# Reading an antibody interface on an ArsR/SmtB transcription factor

The target is an ArsR/SmtB family transcription factor from Anaerolinea, or possibly one domain of it.

Target sequence: MELNLSSTRDIADLARFLQMIGNPLRLEILFCLLEQPCCVCELSSKLNHRQPCISQHLMRLRQAGLVNAKREGWKKYYFIPSPGVKKYLLCLQENWQGGLFNFLEHEKNA

The binder is an antibody Fv with a heavy chain (HC) and a light chain (LC).

Starting design: VH: QVQLVQSGAEMKKPGASVKVSCKASGYTFTNYYIHWVRQAPGQGLEWMGWINPKKGETNYAQKFQDWVTMTRDTSINTAYMELRLRSDDTAVYYCARGFIFTSAGAASDWGQGTLVTVSS VL: DIQMTQSPSFLSASVGDRVTITCRASQGVEFLIAWYQQKPGKAPKLLIYAADILRRGVPSRFGGSGSGTEFTLTISSLQPEDFATYYCQQQSGKTRTFGPGTKVEIK

Structure prediction before any mutation:
Amino acid sequence: MELNLSSTRDIADLARFLQMIGNPLRLEILFCLLEQPCCVCELSSKLNHRQPCISQHLMRLRQAGLVNAKREGWKKYYFIPSPGVKKYLLCLQENWQGGLFNFLEHEKNA
Amino acid sequence: QVQLVQSGAEMKKPGASVKVSCKASGYTFTNYYIHWVRQAPGQGLEWMGWINPKKGETNYAQKFQDWVTMTRDTSINTAYMELRLRSDDTAVYYCARGFIFTSAGAASDWGQGTLVTVSS
Amino acid sequence: DIQMTQSPSFLSASVGDRVTITCRASQGVEFLIAWYQQKPGKAPKLLIYAADILRRGVPSRFGGSGSGTEFTLTISSLQPEDFATYYCQQQSGKTRTFGPGTKVEIK
């Protein structure tokens, strides 16, 4: 078992993940995909952004490995392939206690 | 701190409607989905649906699709569940808050429940 | 809709016992299971989400495991305040379905 063999690579991969989700629209896309797989048209409608803009962010997320796509009929559906990423997003959402101010205060009460 | 305070118990006849309120405090109301869950006496929990308070989007369990209406008033941080009652709708009705920005998470905070009794 | 079952329906146990409750889904739900505790006359309380993540403030004697269609809630050393009914809930897709519950009573 390689307990710490990739620790430097793991930190870099974590940093890339954080940089990728540190964009408001990409974060909103991931939250939609957490609920269910979506096509570009559904994301565009739900998030009120033009489809080319949504597609560009999906391409960046896909290149980073955070989303993948599958065809069902005439539509391409995007989804989050990693259970670990989904769990992390859910954990982040559970711990966001009423906004930034409450988030910053949370550590004192844990 | 998060609080969901529901309206008081109601006694109704079949064919009437009930509107249960759920007033939220201690957080940004529009950022969290509100779920409605009921529990008949001596029975388990039954999910009825959710509302996204930001735009009023709803998703109902199929059983309730033609019988329930979920709404909200963002000016007073209050969610509502209105149900057209049948004789088997006696239950405690709960509102519950989900995780931030998603319907995918669990219900983290619950109201105290509202008993609705339906009798002929 | 996804059907949920729980076993056992009823469990009698002593303080200090290890308790295991099983929840099964009629189709795969990945890890999208939550566990709730409910005492008589009270609203449910969330214990565990995403199958195995303990909510903040939940005692460490509670644990969850499983994926796909079969999930467990474990209480490693039952305490007097743990006598309650426990519900699992699937959270896959747009629907939510509770299990029928497992009542844990004092022996």

The site spans helical stretches around Phe31 to Glu35 and Pro83 to Asn95, plus the loop from Trp96 onward. Binder residues carry HC or LC and are numbered sequentially along each chain; unprefixed residues belong to the target.

Every structure and effect here comes from computer modelling, not experiment. Each variant is built on the best design so far, called the reference, and compared with it.

## CDR-H3 and the surrounding loops

Problem: HC Phe99 packs against Leu90, Gln93 and Glu94, and HC Thr102 against Gln93. Would HC F99Y with HC T102S be expected to raise or lower binding?

Solution: Neither; it would likely leave binding about unchanged. HC Tyr99 keeps the ring's contacts, reaches Gln97 and hydrogen-bonds to Glu94, while HC Ser102 bonds to the Phe31 backbone. HC Ile100 trades Trp96 for Phe31. Gains and losses may cancel, and the starting design remains the reference.

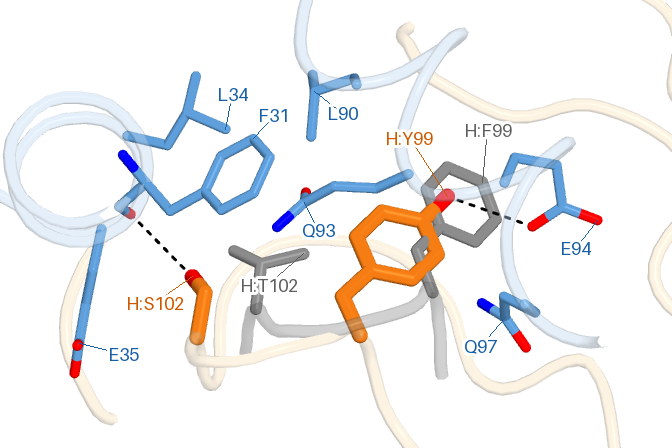
HC F99Y and HC T102S near Phe31, Gln93 and Glu94, with old side chains gray, new ones orange and target residues blue. These views use one predicted model apiece and draw its polar contacts as dashes; the text counts only contacts that most of the models share.

Problem: HC Tyr32 only grazes Trp96 and Gln97, while LC Asp52 forms a salt bridge with Lys87. Would swapping the reference for the variant with HC Y32F and LC D52Y improve predicted binding?

Solution: No, it is a large setback. The model cannot place this variant reliably. Losing the charge partner for Lys87 is a plausible cause, but the two substitutions are not tested separately.

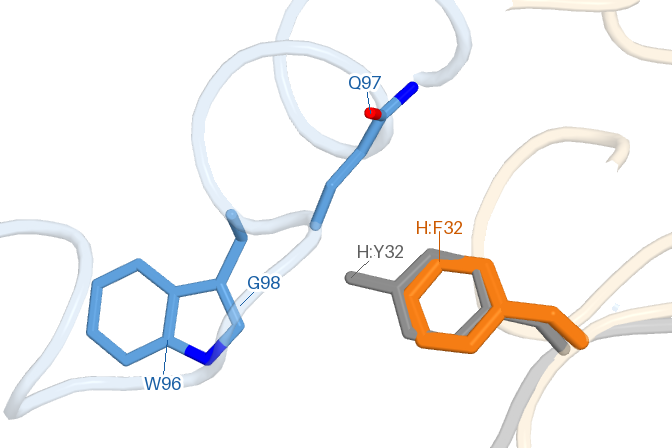
HC Y32F beside Trp96, Gln97 and Gly98.

Problem: HC Phe99 lies across Leu90, Gln93 and Glu94. Is predicted binding diminished in the HC F99L variant?

Solution: Yes, diminished, and the pose becomes uncertain. Leucine is still hydrophobic, so this helical surface probably favors the broad, flat face of a ring.

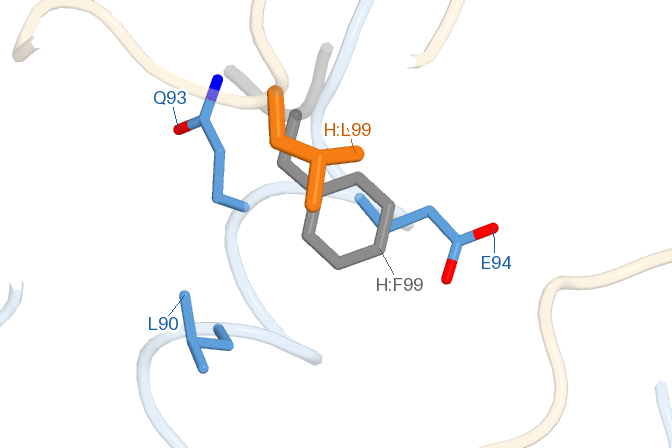
HC F99L against Leu90, Gln93 and Glu94.

Problem: HC Ile100 packs on Gln93 and Trp96, and its backbone hydrogen-bonds to Gln93. LC Arg56 bonds to Asn95 and touches Gln97. Would HC I100T with LC R56N be expected to raise or lower binding?

Solution: Lower it, most likely. No dependable pose emerges. Threonine keeps isoleucine's branching while adding polarity, and asparagine lacks arginine's reach and charge; either could matter.

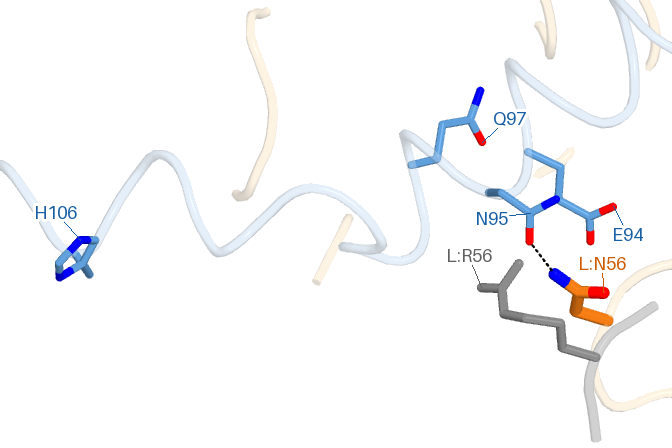
LC R56N near Glu94, Asn95 and Gln97.

Problem: HC Gly105 barely reaches Leu90, which HC Phe99 covers along with Gln93 and Glu94. Would adopting HC F99Y with HC G105D improve predicted binding?

Solution: No, a setback, with no trustworthy pose. Tyrosine was tolerated at HC position 99 earlier, with a different partner, so suspicion falls on the aspartate. It would bring charge near hydrophobic Leu90 and restrict a flexible backbone.

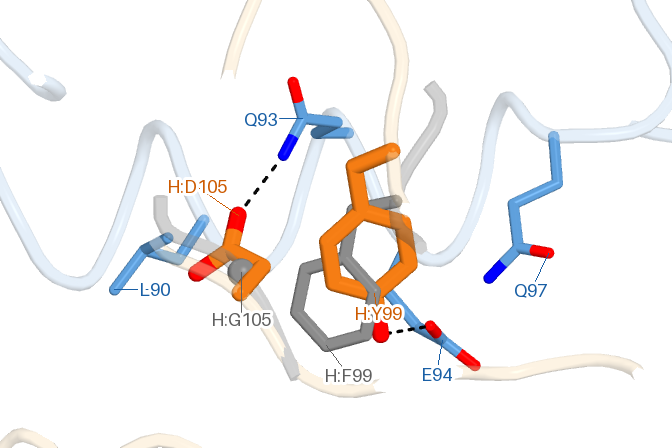
HC F99Y and HC G105D near Leu90, Gln93 and Glu94.

Problem: HC Phe101 rests on the target's Phe31, and HC Phe99 on Leu90, Gln93 and Glu94. Is predicted binding diminished with HC F99W and HC F101N?

Solution: Yes, diminished, and the binder's placement is unclear. Tryptophan may be too bulky, or asparagine may be a poor replacement for a ring facing another ring.

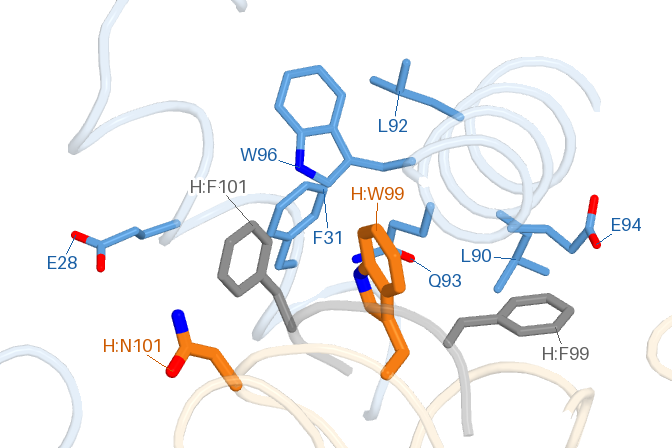
HC F99W and HC F101N, laid onto the reference pose, near Phe31, Leu90 and Trp96.

## Contacts along both target helices

Problem: LC Tyr49, a framework residue, packs on Cys91 and Glu94, and LC Asp52 pairs with Lys87. Would LC Y49N with LC D52M be expected to raise or lower binding?

Solution: Lower it, most likely. The model settles on no convincing arrangement. The variant removes both an aromatic surface and a salt-bridging charge, and either loss might be responsible.

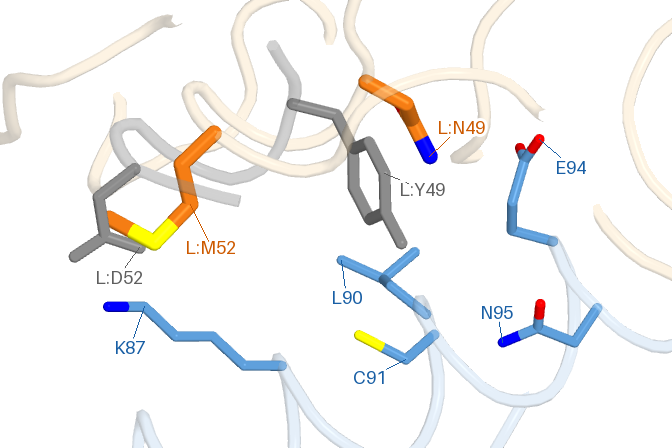
LC Y49N and LC D52M beside Lys87, Cys91 and Glu94.

Problem: HC Ser103 hydrogen-bonds to Glu35. Would swapping the reference for the HC S103D variant improve predicted binding?

Solution: No, it is a major setback, leaving no reliable pose. Aspartate would put one negative charge beside another, so repulsion from Glu35 is the likely explanation.

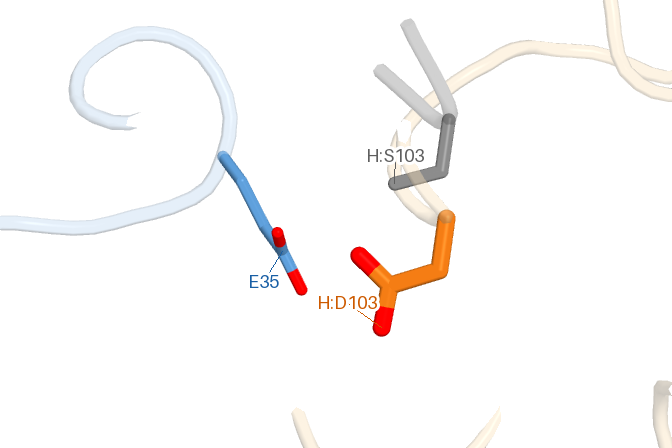
HC S103D next to Glu35.

Problem: HC Ile100 touches Gln93 and Trp96 and bonds to Gln93 through its backbone. Is predicted binding diminished in the HC I100A variant?

Solution: No; it is greatly enhanced, and this variant becomes the reference. HC Ala100 keeps those contacts and adds a backbone-to-backbone hydrogen bond with Gln93. HC Phe101 now reaches Trp96, HC Tyr32 bonds to the Gln97 backbone, and HC Thr102 packs on Phe31. A small, unbranched side chain probably lets the loop settle closer.

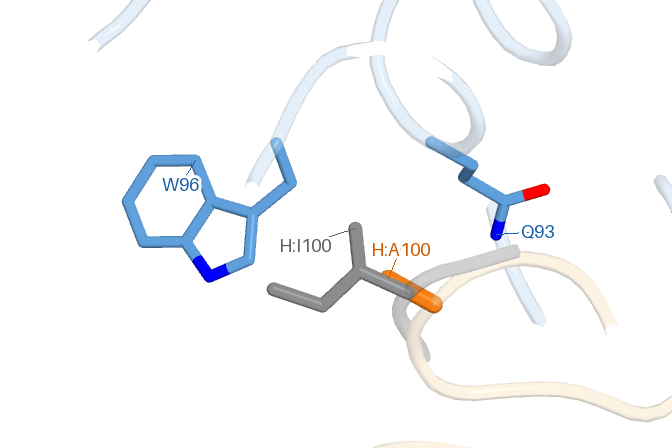
HC I100A beside Gln93 and Trp96.

Problem: In the new reference, HC Thr102 touches Phe31 and Glu35 and bonds to Gln93, while LC Tyr49 covers Leu90, Cys91 and Glu94. Would HC T102K with LC Y49A be expected to raise or lower binding?

Solution: Lower it sharply, most likely. The pose is too uncertain to read. Alanine cannot cover what the tyrosine does, and lysine's charge may sit badly near Phe31 despite the neighboring Glu35.

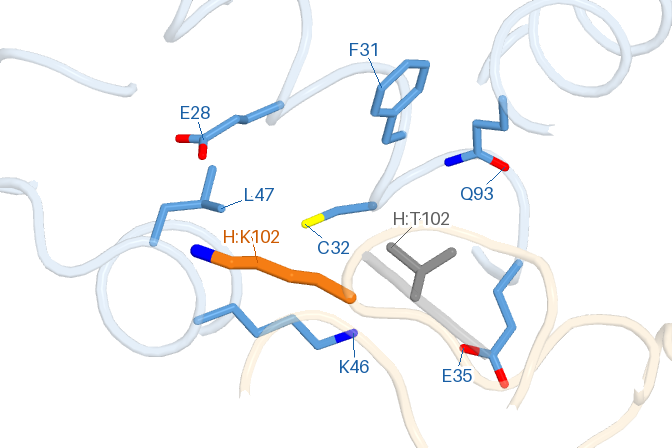
HC T102K near Phe31, Glu35 and Gln93.

## The light chain face

Problem: LC Leu32 just brushes Leu90, and LC Gln91 makes no consistent target contact. Would taking LC L32Y with LC Q91F improve predicted binding?

Solution: Yes, an improvement, and both substitutions are carried forward. Both rings pack on Leu90, and LC Tyr32 also hydrogen-bonds to the Leu34 backbone. Together they appear to fill spare space around a hydrophobic side chain, though their separate contributions are unknown.

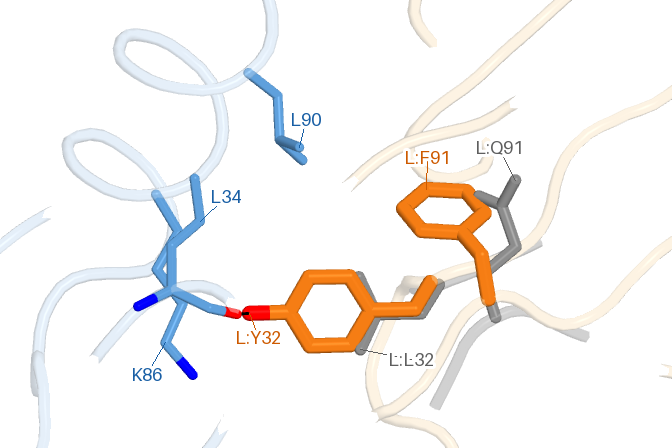
LC L32Y and LC Q91F around Leu34, Lys86 and Leu90.

Problem: LC Arg55 packs against Glu94 and forms a salt bridge with it. Is predicted binding diminished in the LC R55H variant?

Solution: Yes, diminished. LC His55 still touches Glu94, and both it and LC Tyr49 hydrogen-bond to that residue, but the salt bridge is gone. A shorter, mostly neutral side chain apparently cannot replace arginine's charge pairing.

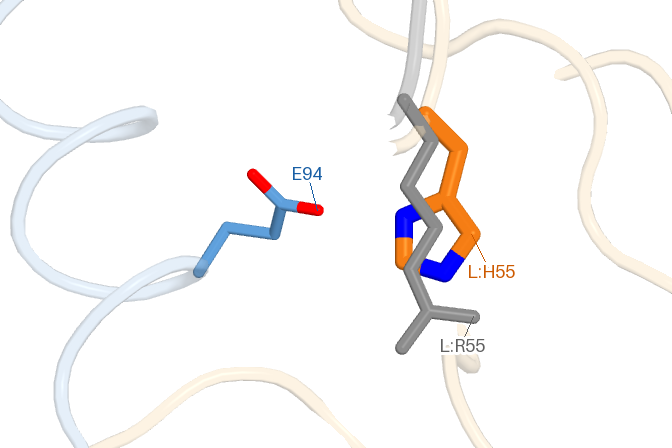
LC R55H facing Glu94.

Problem: LC Phe31 packs on Pro83, Lys86 and Lys87, and LC Tyr49 on Leu90, Cys91 and Glu94. Would LC F31Y with LC Y49K be expected to raise or lower binding?

Solution: Lower it substantially, most likely. LC Lys49 gains a salt bridge to Glu94 and a bond to the Cys91 backbone but leaves Leu90, while LC Tyr31 loses Lys86. The backbone-to-backbone bond between HC Ala100 and Gln93 also disappears. The new polar contacts seem not to repay these losses.

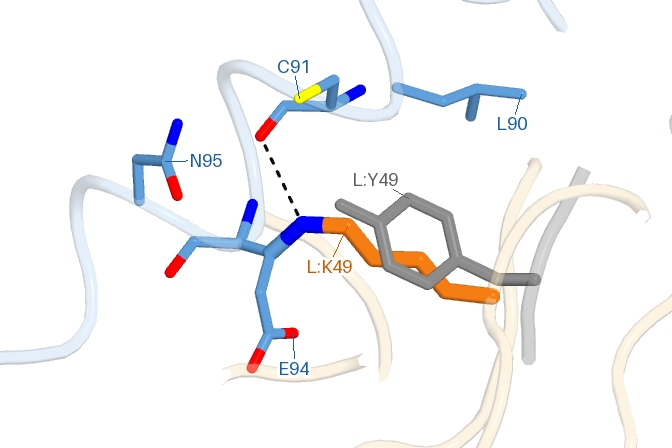
LC Y49K among Leu90, Cys91, Glu94 and Asn95.

## Around Gln93 and the Gln97 loop

Problem: HC Tyr32 packs on Gln97 and bonds to its backbone. HC Thr102 touches Phe31 and Glu35 and bonds to Gln93. Would moving to HC Y32F with HC T102L improve predicted binding?

Solution: Yes, an improvement, giving a new reference. HC Phe32 keeps only the packing, and HC Leu102 has no stable target contact. HC Ser103 loses its bond to Glu35, and HC Ala104 leaves Leu34. The contacts do not explain the gain. Its tolerance here does suggest that HC Y32F was the lesser problem when paired with LC D52Y.

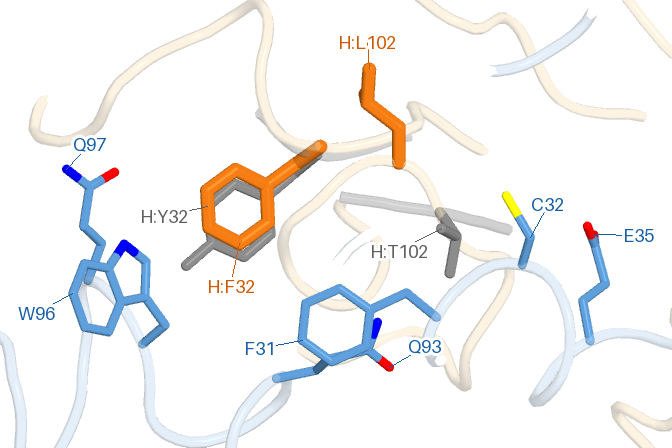
HC T102L and HC Y32F near Phe31, Glu35, Gln93 and Gln97.

Problem: HC Ala100 bonds to Gln93 through its backbone and packs on Gln93 and Trp96. LC Lys94 touches Glu35 but lies near the like-charged Lys46. Is predicted binding diminished with HC A100H and LC K94S?

Solution: Yes, severely. HC His100 packs on Leu90 instead, without the Gln93 bonds, and LC Ser94 only skims Gln36. HC Phe99 and LC Tyr32 both lose Leu90. Histidine probably crowds the loop, consistent with alanine's advantage over isoleucine, though the serine may contribute.

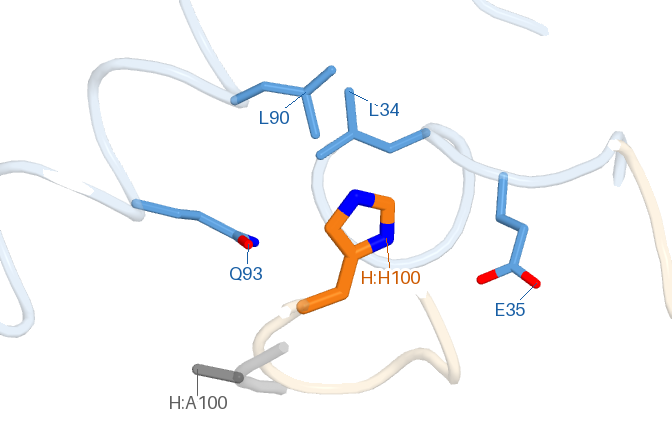
HC A100H near Leu34, Glu35, Leu90 and Gln93, with the old binder laid onto the new pose.

Problem: HC Arg97 hydrogen-bonds to the Gln97 backbone, and LC Tyr49 spans Leu90, Cys91 and Glu94. Would HC R97Y with LC Y49I be expected to raise or lower binding?

Solution: Lower it considerably, most likely. The binder shifts. HC Tyr97 still bonds to Gln97, but LC Ile49 touches only Glu94, and HC Ala100 loses its bonds to Gln93. Every variant replacing LC Tyr49 fares worse, which points to the ring's importance, although each also carries another substitution.

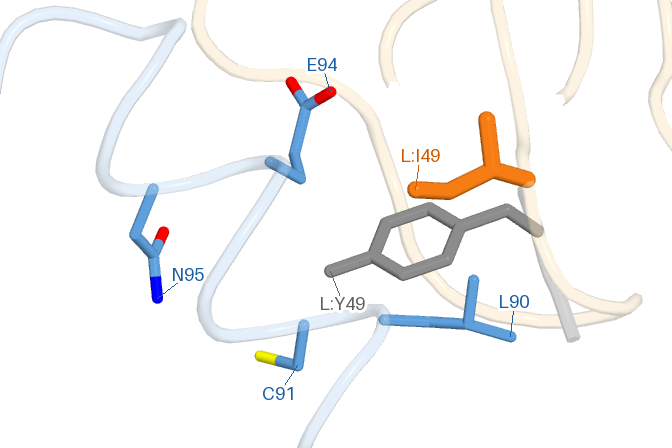
LC Y49I beside Leu90, Cys91, Glu94 and Asn95.

## The whole interface

The best design carries HC Y32F, I100A and T102L with LC L32Y and Q91F. Its modelled interface is confident, and it is predicted to bind far better than the starting design.

Final design: VH: QVQLVQSGAEMKKPGASVKVSCKASGYTFTNFYIHWVRQAPGQGLEWMGWINPKKGETNYAQKFQDWVTMTRDTSINTAYMELRLRSDDTAVYYCARGFAFLSAGAASDWGQGTLVTVSS VL: DIQMTQSPSFLSASVGDRVTITCRASQGVEFYIAWYQQKPGKAPKLLIYAADILRRGVPSRFGGSGSGTEFTLTISSLQPEDFATYYCQQFSGKTRTFGPGTKVEIK

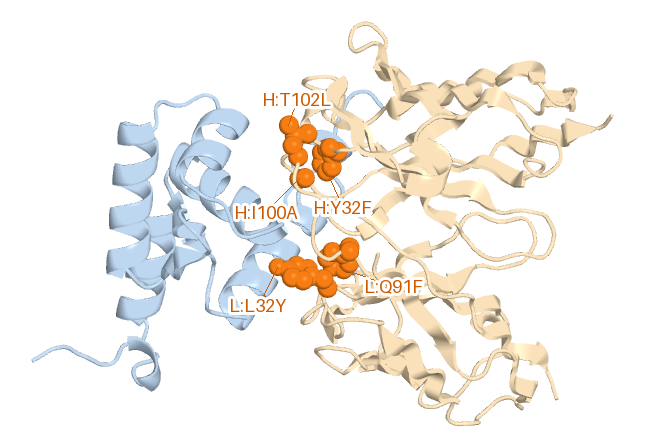
The final complex, with the target pale blue, the binder pale orange and side chains that differ from the start as orange spheres.

The predictions favor aromatic cover around Leu90, supplied by HC Phe99 and LC Phe31, Tyr32, Tyr49 and Phe91, with HC Phe101 against the target's Phe31 and Trp96. They favor a small side chain at HC position 100, whose backbone can then pair with Gln93. Charges are best matched: LC Arg55 and Arg56 face Glu94, while LC Glu30 and Asp52 face Lys86 and Lys87.

The clearest predicted penalties come from an acid beside Glu35, leucine in place of HC Phe99, and losing the charge of LC Arg55. Paired substitutions also caution against bulk at HC position 100 and against replacing LC Tyr49 or Asp52. In these models, extra hydrogen bonds are not enough to make up for lost packing or charge pairing.